A largely helical surface that mixes hydrophobic and charged side chains poses an awkward problem: burying nonpolar groups is favorable, but stripping water from charges has a cost. Here that surface belongs to a Fis family transcriptional regulator from an unclassified Caballeronia, and the binder is a nanobody. All structures and changes in binding are computed, not measured.

Target sequence: MPAMSRHLKALFLPMDQSSVNQISLQFRLALETIRHGAGNRASAHCLAQVTLLTGFLTQAGHGLLETKFLDSVERQVSDLLDHGRDSGEWLFPQPLVEALTVIVNEHDRQLRETRLQAIVEASRRLDKLIRSSPAKQRLAGFDS

Starting nanobody: EVQLVESGGGLVQAGGSLRLSCVASGITVEDVDLAWYRQPPGNERDWVATILLISKFYADSVKGRFTVSRDNAKNTLYLQMNSLEPEDTATYYCWDEDNEIWGQGTLVTVSS

Modelled complex:
């Protein structure tokens, strides 16, 4: 895209601390909700989103976590979303809570250290996934 | 054919507010990734804000003062600009990231 080379100075820097704090707070509140046994559809979907975003940024070269670890958490959260939709139960096993804590901490680091353009691209990738697949929509929290 | 038409620009005193509109045709604004850019006189076009399905992103220089939003019923993208400063003087453009289409722009002049 020829025009892109000339107009993206702000996109080449990480986002400001206040913005990172706001975004991370949403994920940390969802994490605290499940940690206290008060999990619900909204908190589960929020944690699915951070898991996917962390994975997309890691695939783009901006991550410290092993791909196998991320894939495992993604699968477990997907299974939990299916169970919650079918049964109304949104309980997270303690090992999964610990794994999601690791992911939320990593995503906070990604937000602070990664150029904004990469964050926007990961978010675009999540949007396209949500629009294109019912199974991925369930993982990302958009379903009927 | 995709078209984006900006409006709402004008002359405003520092500290004032304006709302810019970008009316789209040939696309549905909720289905595409949209952004606002601005070009100060004699300078390069700079990114201002991006609105995605579930996320919004802002340049540091406008954070807390500008808000991007959609009105799906009117097929329109908005930029609400508050606490305007002379440095916000620019031609503002709507950008469709998916189709790579620019609008024609609307001029905002902020006087001190």
């Amino acid at each position: 895209m020829p025009a892109m080379s000339r107009h993206l100075k702000a996109l080449f820097l990480p986002m400001d601390q206040s913005s990172v704090n706001q975004i991370s707070l949403q994920f940390r509140l969802a994490l605290e909700t499940i940690r206290h046994g008060a999990g619900n559809r909204a908190s589960a979907h929020c944690l699915a989103q951070v898991t996917l975003l962390t994975g997309f940024l890691t695939q783009a070269g901006h991550g410290l976590l092993e791909t196998k670890f991320l894939d495992s958490v993604e699968r477990q959260v997907s299974d939990l979303l299916d169970h919650g939709r079918d049964s109304g139960e949104w309980l997270f096993p303690q090992p999964l809570v610990e794994a999601l804590t690791v992911i939320v901490n990593e995503h906070d680091r990604q937000l602070r250290e990664t150029r904004l353009q990469a964050i926007v691209e990961a978010s675009r990738r999540l949007d396209k996934l949500i629009r294109s697949s019912p199974a991925k929509q369930r993982l990302a929290g958009f379903d009927s | 054919e995709v078209q984006l038409v900006e409006s709402g620009g004008g002359l405003v005193q520092a500290g004032g507010s304006l709302r810019l509109s970008c009316v789209a045709s040939g696309i549905t604004v909720e289905d595409v990734d949209l952004a606002w850019y601005r070009q100060p006189p004699g300078n390069e076009r700079d990114w201002v804000a991006t609105i995605l399905l579930i996320s919004k992103f802002y340049a540091d220089s406008v954070k807390g003062r500008f808000t991007v939003s959609r009105d799906n019923a009117k097929n329109t993208l908005y930029l609400q600009m508050n606490s305007l400063e002379p440095e916000d003087t620019a031609t503002y453009y709507c950008w469709d990231e998916d189709n790579e289409i620019w609008g024609q722009g609307t001029l905002v002049t902020v006087s001190s």

Numbering runs sequentially along each chain, not by an antibody scheme. Each candidate is built from and compared with the reference, the best design so far.

Leucine in place of Ala59, in the binder's CDR2, produces tighter predicted binding. The starting nanobody cannot be placed reliably, whereas this candidate docks with Leu59 grazing the target's Ala10. So light a contact hardly explains the gain. This becomes the reference.

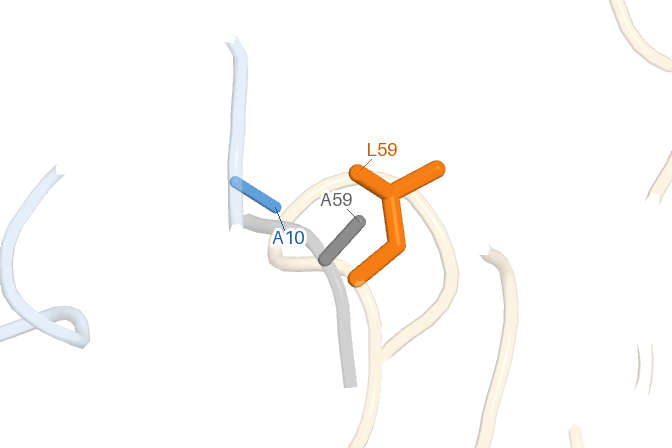
Leucine (orange) in place of Ala59 (gray), with the target's Ala10 (blue). Each close-up shows one of several predicted models, with close polar atoms joined by dashes; the text follows the consensus of the predictions, so the two can differ.

With valine in place of Leu59, modelled binding is worse than the reference's. Both just reach the target's Ala10, so the contacts leave the loss unexplained. Leu59 stays.

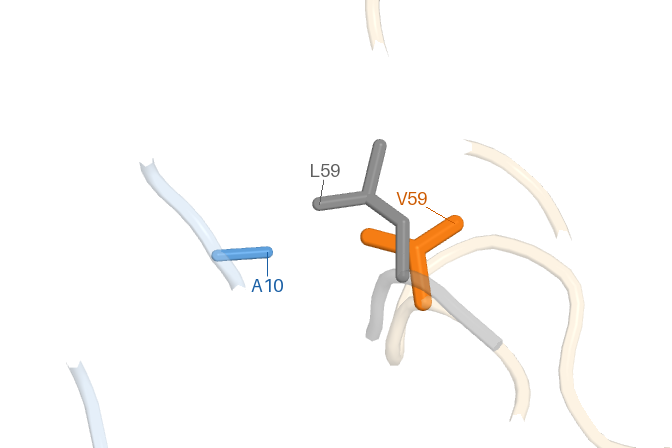
Valine in place of Leu59, with the target's Ala10.

The binder takes threonine in place of Val32 in CDR1, with no net effect expected on binding. Both similarly shaped residues only brush the target's Arg131, perhaps leaving the new hydroxyl little to do. Val32 is kept.

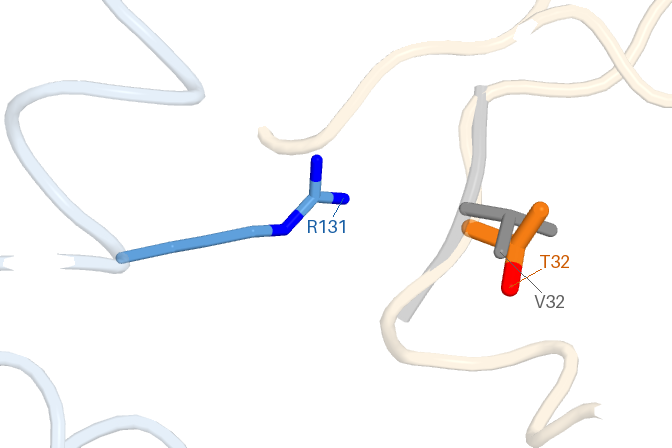
Threonine in place of Val32, with the target's Arg131.

Tryptophan in place of Asp98, in CDR3, produces much looser predicted binding. Asp98 forms a salt bridge with the target's Arg124, while the candidate has no dependable docking geometry. Lost charge, added bulk or both could be responsible. Asp98 stays.

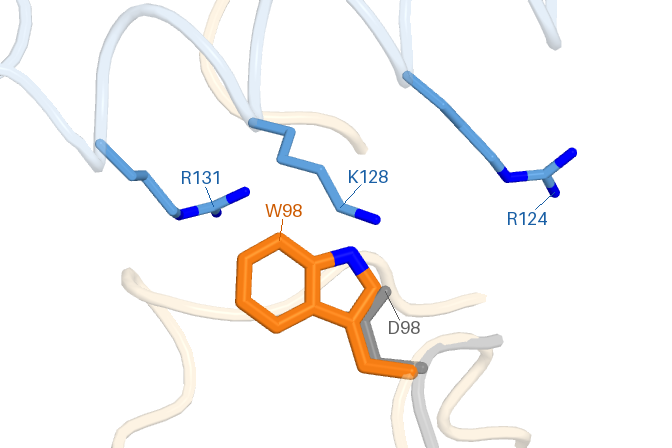
Tryptophan in place of Asp98, with the target's Arg124, Lys128 and Arg131.

With glutamate in place of Leu52 and phenylalanine in place of Leu53, both in CDR2, computed binding is far worse. In the reference, Leu52 rests against the target's Ser123 and Arg124. Leu53 lies against its Asp127, Ile130, Arg131 and Phe142, with a backbone hydrogen bond to Asp127. No convincing complex remains, and neither replacement can be singled out. Both are dropped.

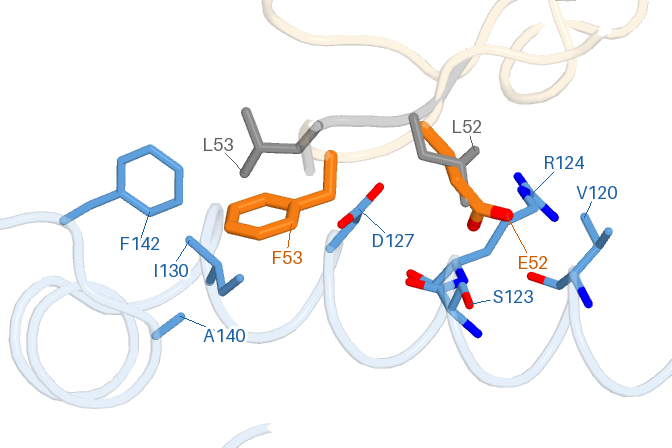
Glutamate and phenylalanine in place of Leu52 and Leu53, overlaid on the reference pose, with target residues including Ser123, Arg124, Asp127 and Ile130.

Serine goes in place of Val32, and predicted binding is essentially unchanged. Like valine and threonine, it skims the target's Arg131, suggesting that small residues suit this position whatever their polarity. The reference stands.

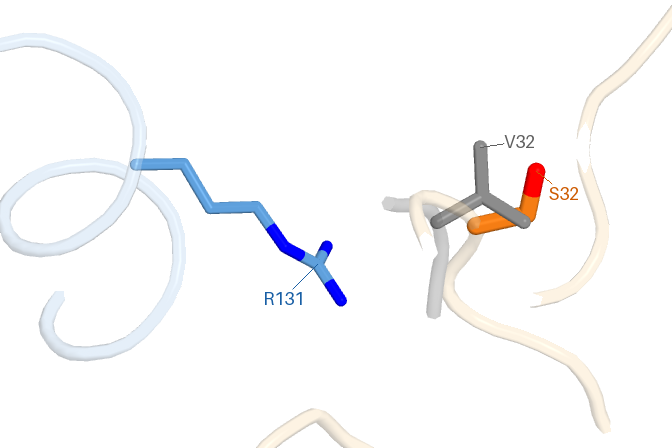
Serine in place of Val32, with the target's Arg131.

Tyrosine in place of Leu52 gives much weaker modelled binding. Leucine's fit against the target's Ser123 and Arg124 gives way to an uncertain placement, plausibly because a rigid ring needs more room than the helix leaves. Leu52 stays.

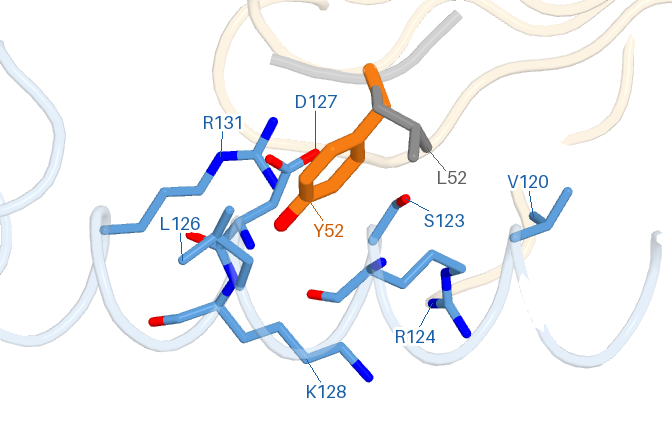
Tyrosine in place of Leu52, overlaid on the reference pose, with target residues including Val120, Ser123, Arg124 and Asp127.

With tyrosine in place of Leu59, binding is predicted to be worse. The ring sits more firmly on the target's Ala10 than leucine does, but the binder's Asp60 loses contact with the target's Asp16. The bulk may shift the neighboring framework. Leucine is retained.

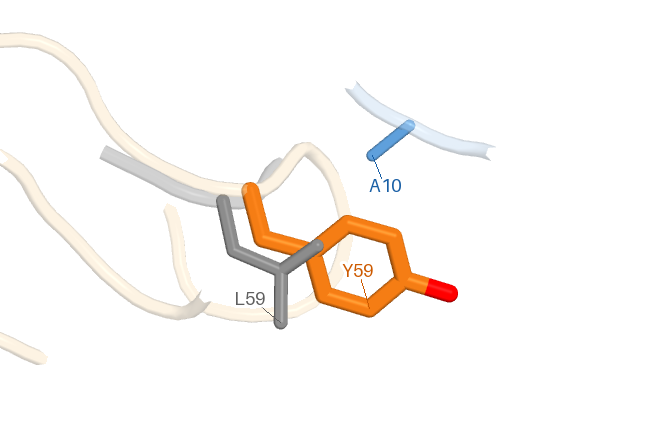
Tyrosine in place of Leu59, with the target's Ala10.

The binder receives serine in place of Asp31 in CDR1 and threonine in place of Ile54 in CDR2, and computed binding suffers. Position 31 still grazes the target's Arg131, while position 54 trades packing against its Phe142 for a faint touch on Asp127. Lost hydrophobic contact is a possible cause, though the replacements are not separated. Neither is kept.

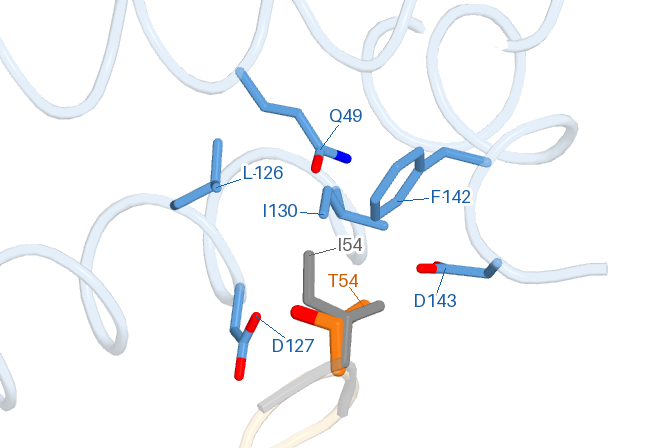
Threonine in place of Ile54, with target residues including Asp127, Ile130 and Phe142.

Glutamate in place of Asp31 produces equivalent predicted binding. The charge is conserved, and the longer side chain still makes only marginal contact with the target's Arg131. Asp31 remains.

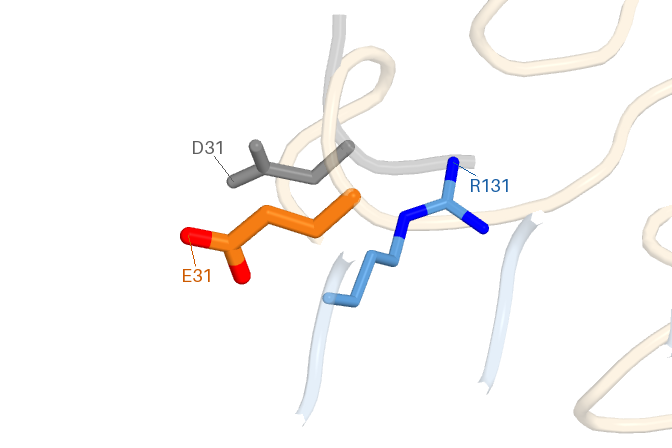
Glutamate in place of Asp31, with the target's Arg131.

With glutamate in place of Asp33 in CDR1 and asparagine in place of Asp98, modelled binding is far worse. In the reference, Asp33 forms salt bridges with the target's Arg124 and Arg131, and Asp98 also pairs with Arg124. The candidate has no reliable orientation. Lengthening one acid while neutralizing the other may disrupt this network, but their shares are unknown. Both aspartates stay.

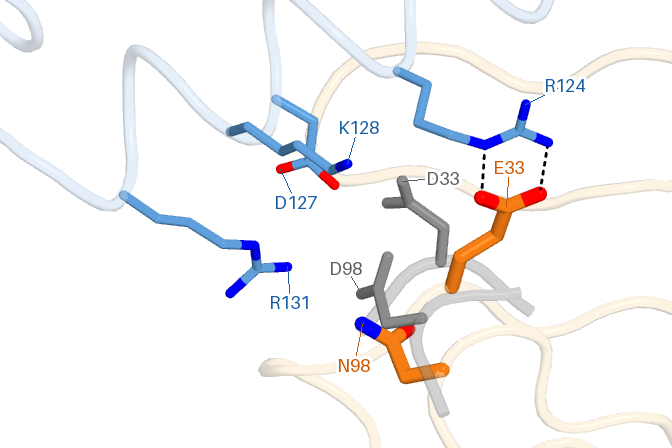
Glutamate and asparagine in place of Asp33 and Asp98, with target residues including Arg124 and Arg131.

Proline goes in place of Ser55 in CDR2, and the predicted result is impaired binding. Serine brushes the target's Ser123, and proline brushes Asp127 too. That does not explain the loss, though proline may constrain the loop unfavorably. Ser55 is kept.

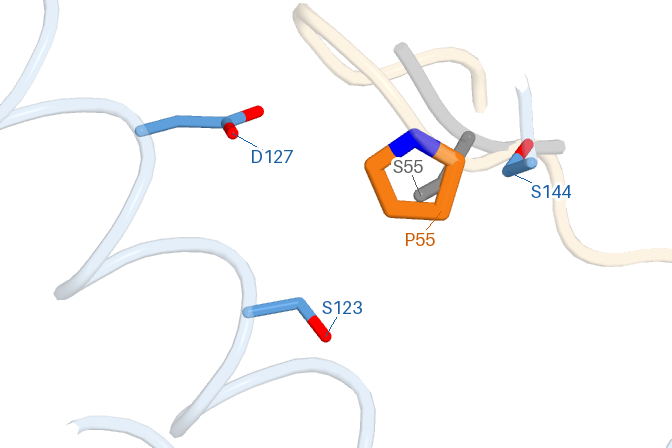
Proline in place of Ser55, with the target's Ser123, Asp127 and Ser144.

Arginine in place of Asp33 produces far looser computed binding. Although Asp33 sits near the target's like-charged Asp127, it pairs with Arg124 and Arg131, and the candidate no longer docks convincingly. Repulsion from those arginines is a likely reason. Asp33 stays.

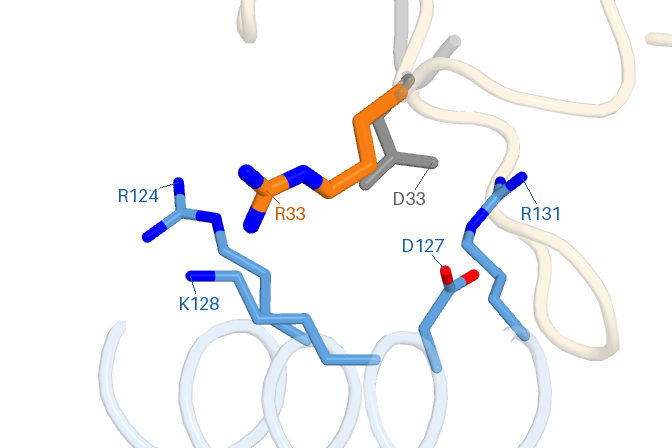
Arginine in place of Asp33, with the target's Arg124, Asp127, Lys128 and Arg131.

With alanine in place of Ile54 and tryptophan in place of CDR3's Glu97, expected binding is on par with the reference. Position 54 gives up the target's Phe142 and just reaches Asp127, while tryptophan lies against Arg124 as glutamate does. A loss and a gain might cancel, or both might be neutral. Neither is carried forward.

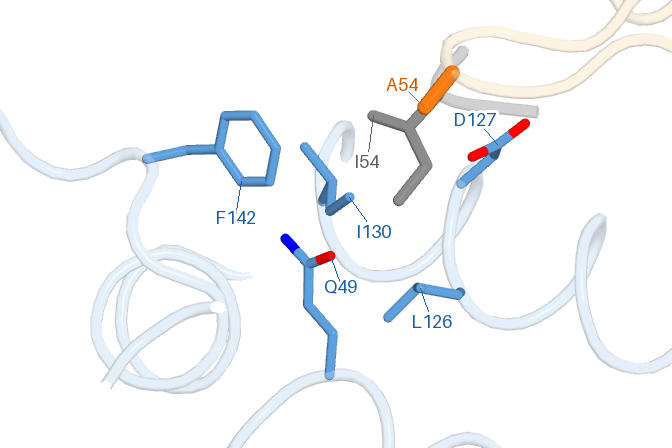
Alanine in place of Ile54, with target residues including Asp127, Ile130 and Phe142.

The binder takes leucine in place of Ile54, and predicted binding improves. Packing moves from the target's Phe142 to its helical Ile130. Since leucine and isoleucine are isomers, shape probably makes the difference. This candidate, also carrying Leu59, becomes the reference.

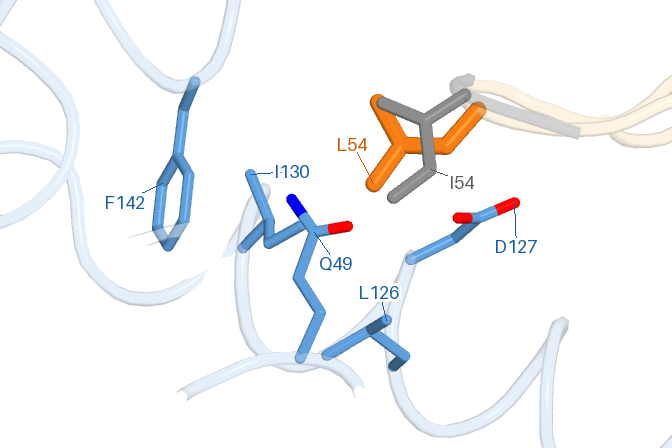
Leucine in place of Ile54, with target residues including Leu126, Ile130 and Phe142.

Alanine in place of CDR2's Thr50, together with tyrosine in place of Glu97, produces much tighter modelled binding. Position 50 loses its light touch on the target's Val120, while Tyr97 settles against Arg124, which Glu97 only grazes in this reference. Elsewhere, the binder's Asp98 gains a salt bridge with Arg131, and its Asp33 and Leu54 gain packing against Asp127 and Gln49, respectively. The loops may be seating more closely, but neither replacement can take sole credit. Both enter the reference.

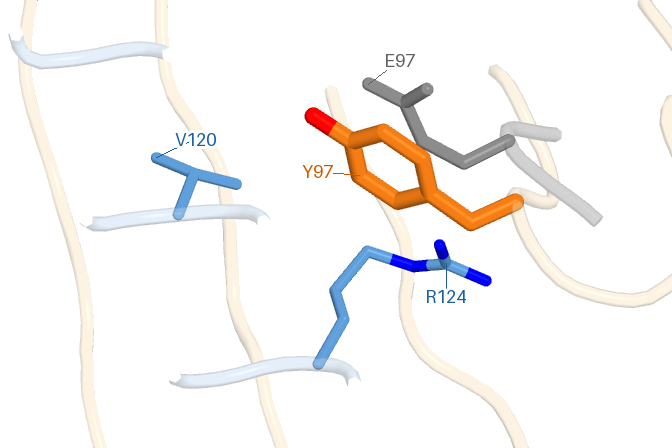
Tyrosine in place of Glu97, with the target's Val120 and Arg124.

With histidine in place of Asp33 and tryptophan in place of Leu53, predicted binding is far worse. The original residues supply salt bridges to the target's Arg124 and Arg131 and packing around Asp127 and Ile130, whereas the candidate lacks a trustworthy placement. Lost charge or crowding could each contribute. The reference is unchanged.

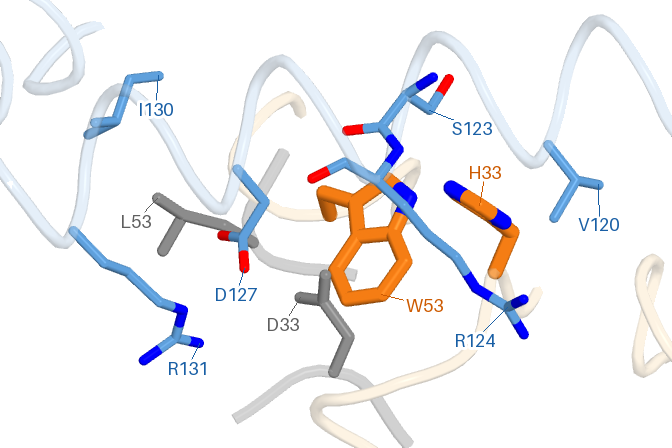
Histidine and tryptophan in place of Asp33 and Leu53, with target residues including Arg124, Asp127, Ile130 and Arg131.

The binder receives phenylalanine in place of Leu53 and histidine in place of Ser55, and computed binding falls sharply. Leu53 fits against the target's Asp127, Ile130 and Arg131, and Ser55 skims Ser123, but with the rings no clear docking emerges. Crowding is plausible, although Leu53 is never replaced alone. Both replacements are discarded.

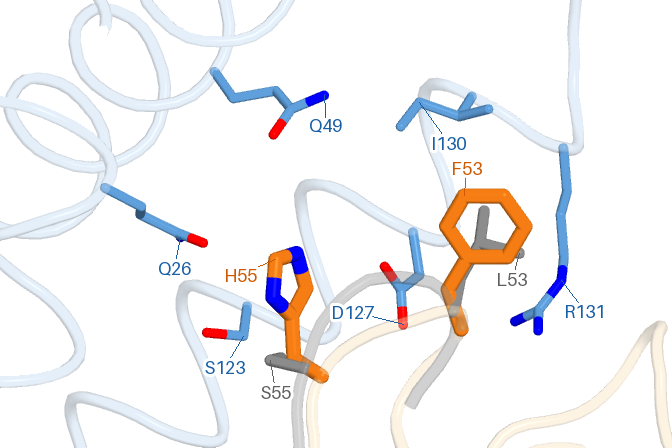
Phenylalanine and histidine in place of Leu53 and Ser55, overlaid on the reference pose, with target residues including Ser123, Asp127, Ile130 and Arg131.

The best design overall carries Ala50, Leu54, Leu59 and Tyr97. It is predicted to bind far better than the start, with a confidently modelled interface.

Final sequence: EVQLVESGGGLVQAGGSLRLSCVASGITVEDVDLAWYRQPPGNERDWVAAILLLSKFYLDSVKGRFTVSRDNAKNTLYLQMNSLEPEDTATYYCWDYDNEIWGQGTLVTVSS

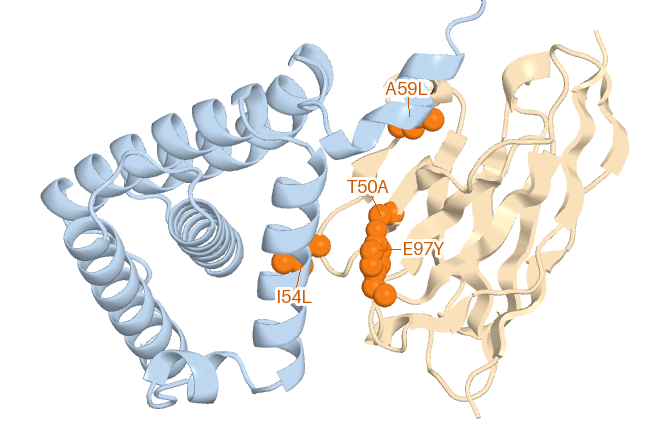
The final complex, with the target pale blue, the binder pale orange and side chains that differ from the start as orange spheres.

For this target, the predictions favor aspartates at binder positions 33 and 98, paired with the target's Arg124 and Arg131. Beside them, they favor leucines at 52, 53 and 54 along the target's helix from Ser123 to Arg131, leucine at 59 against its Ala10, and tyrosine at 97 combined with alanine at 50. The binder's Trp47 and Phe57, never varied, cover a hydrophobic patch around the target's Leu116. Positions 31 and 32 tolerate conservative replacements without benefit. The predictions argue against removing or reversing the charges that pair with the arginines, crowding positions 52 and 53 with rings, putting proline at 55, and using valine or tyrosine at 59.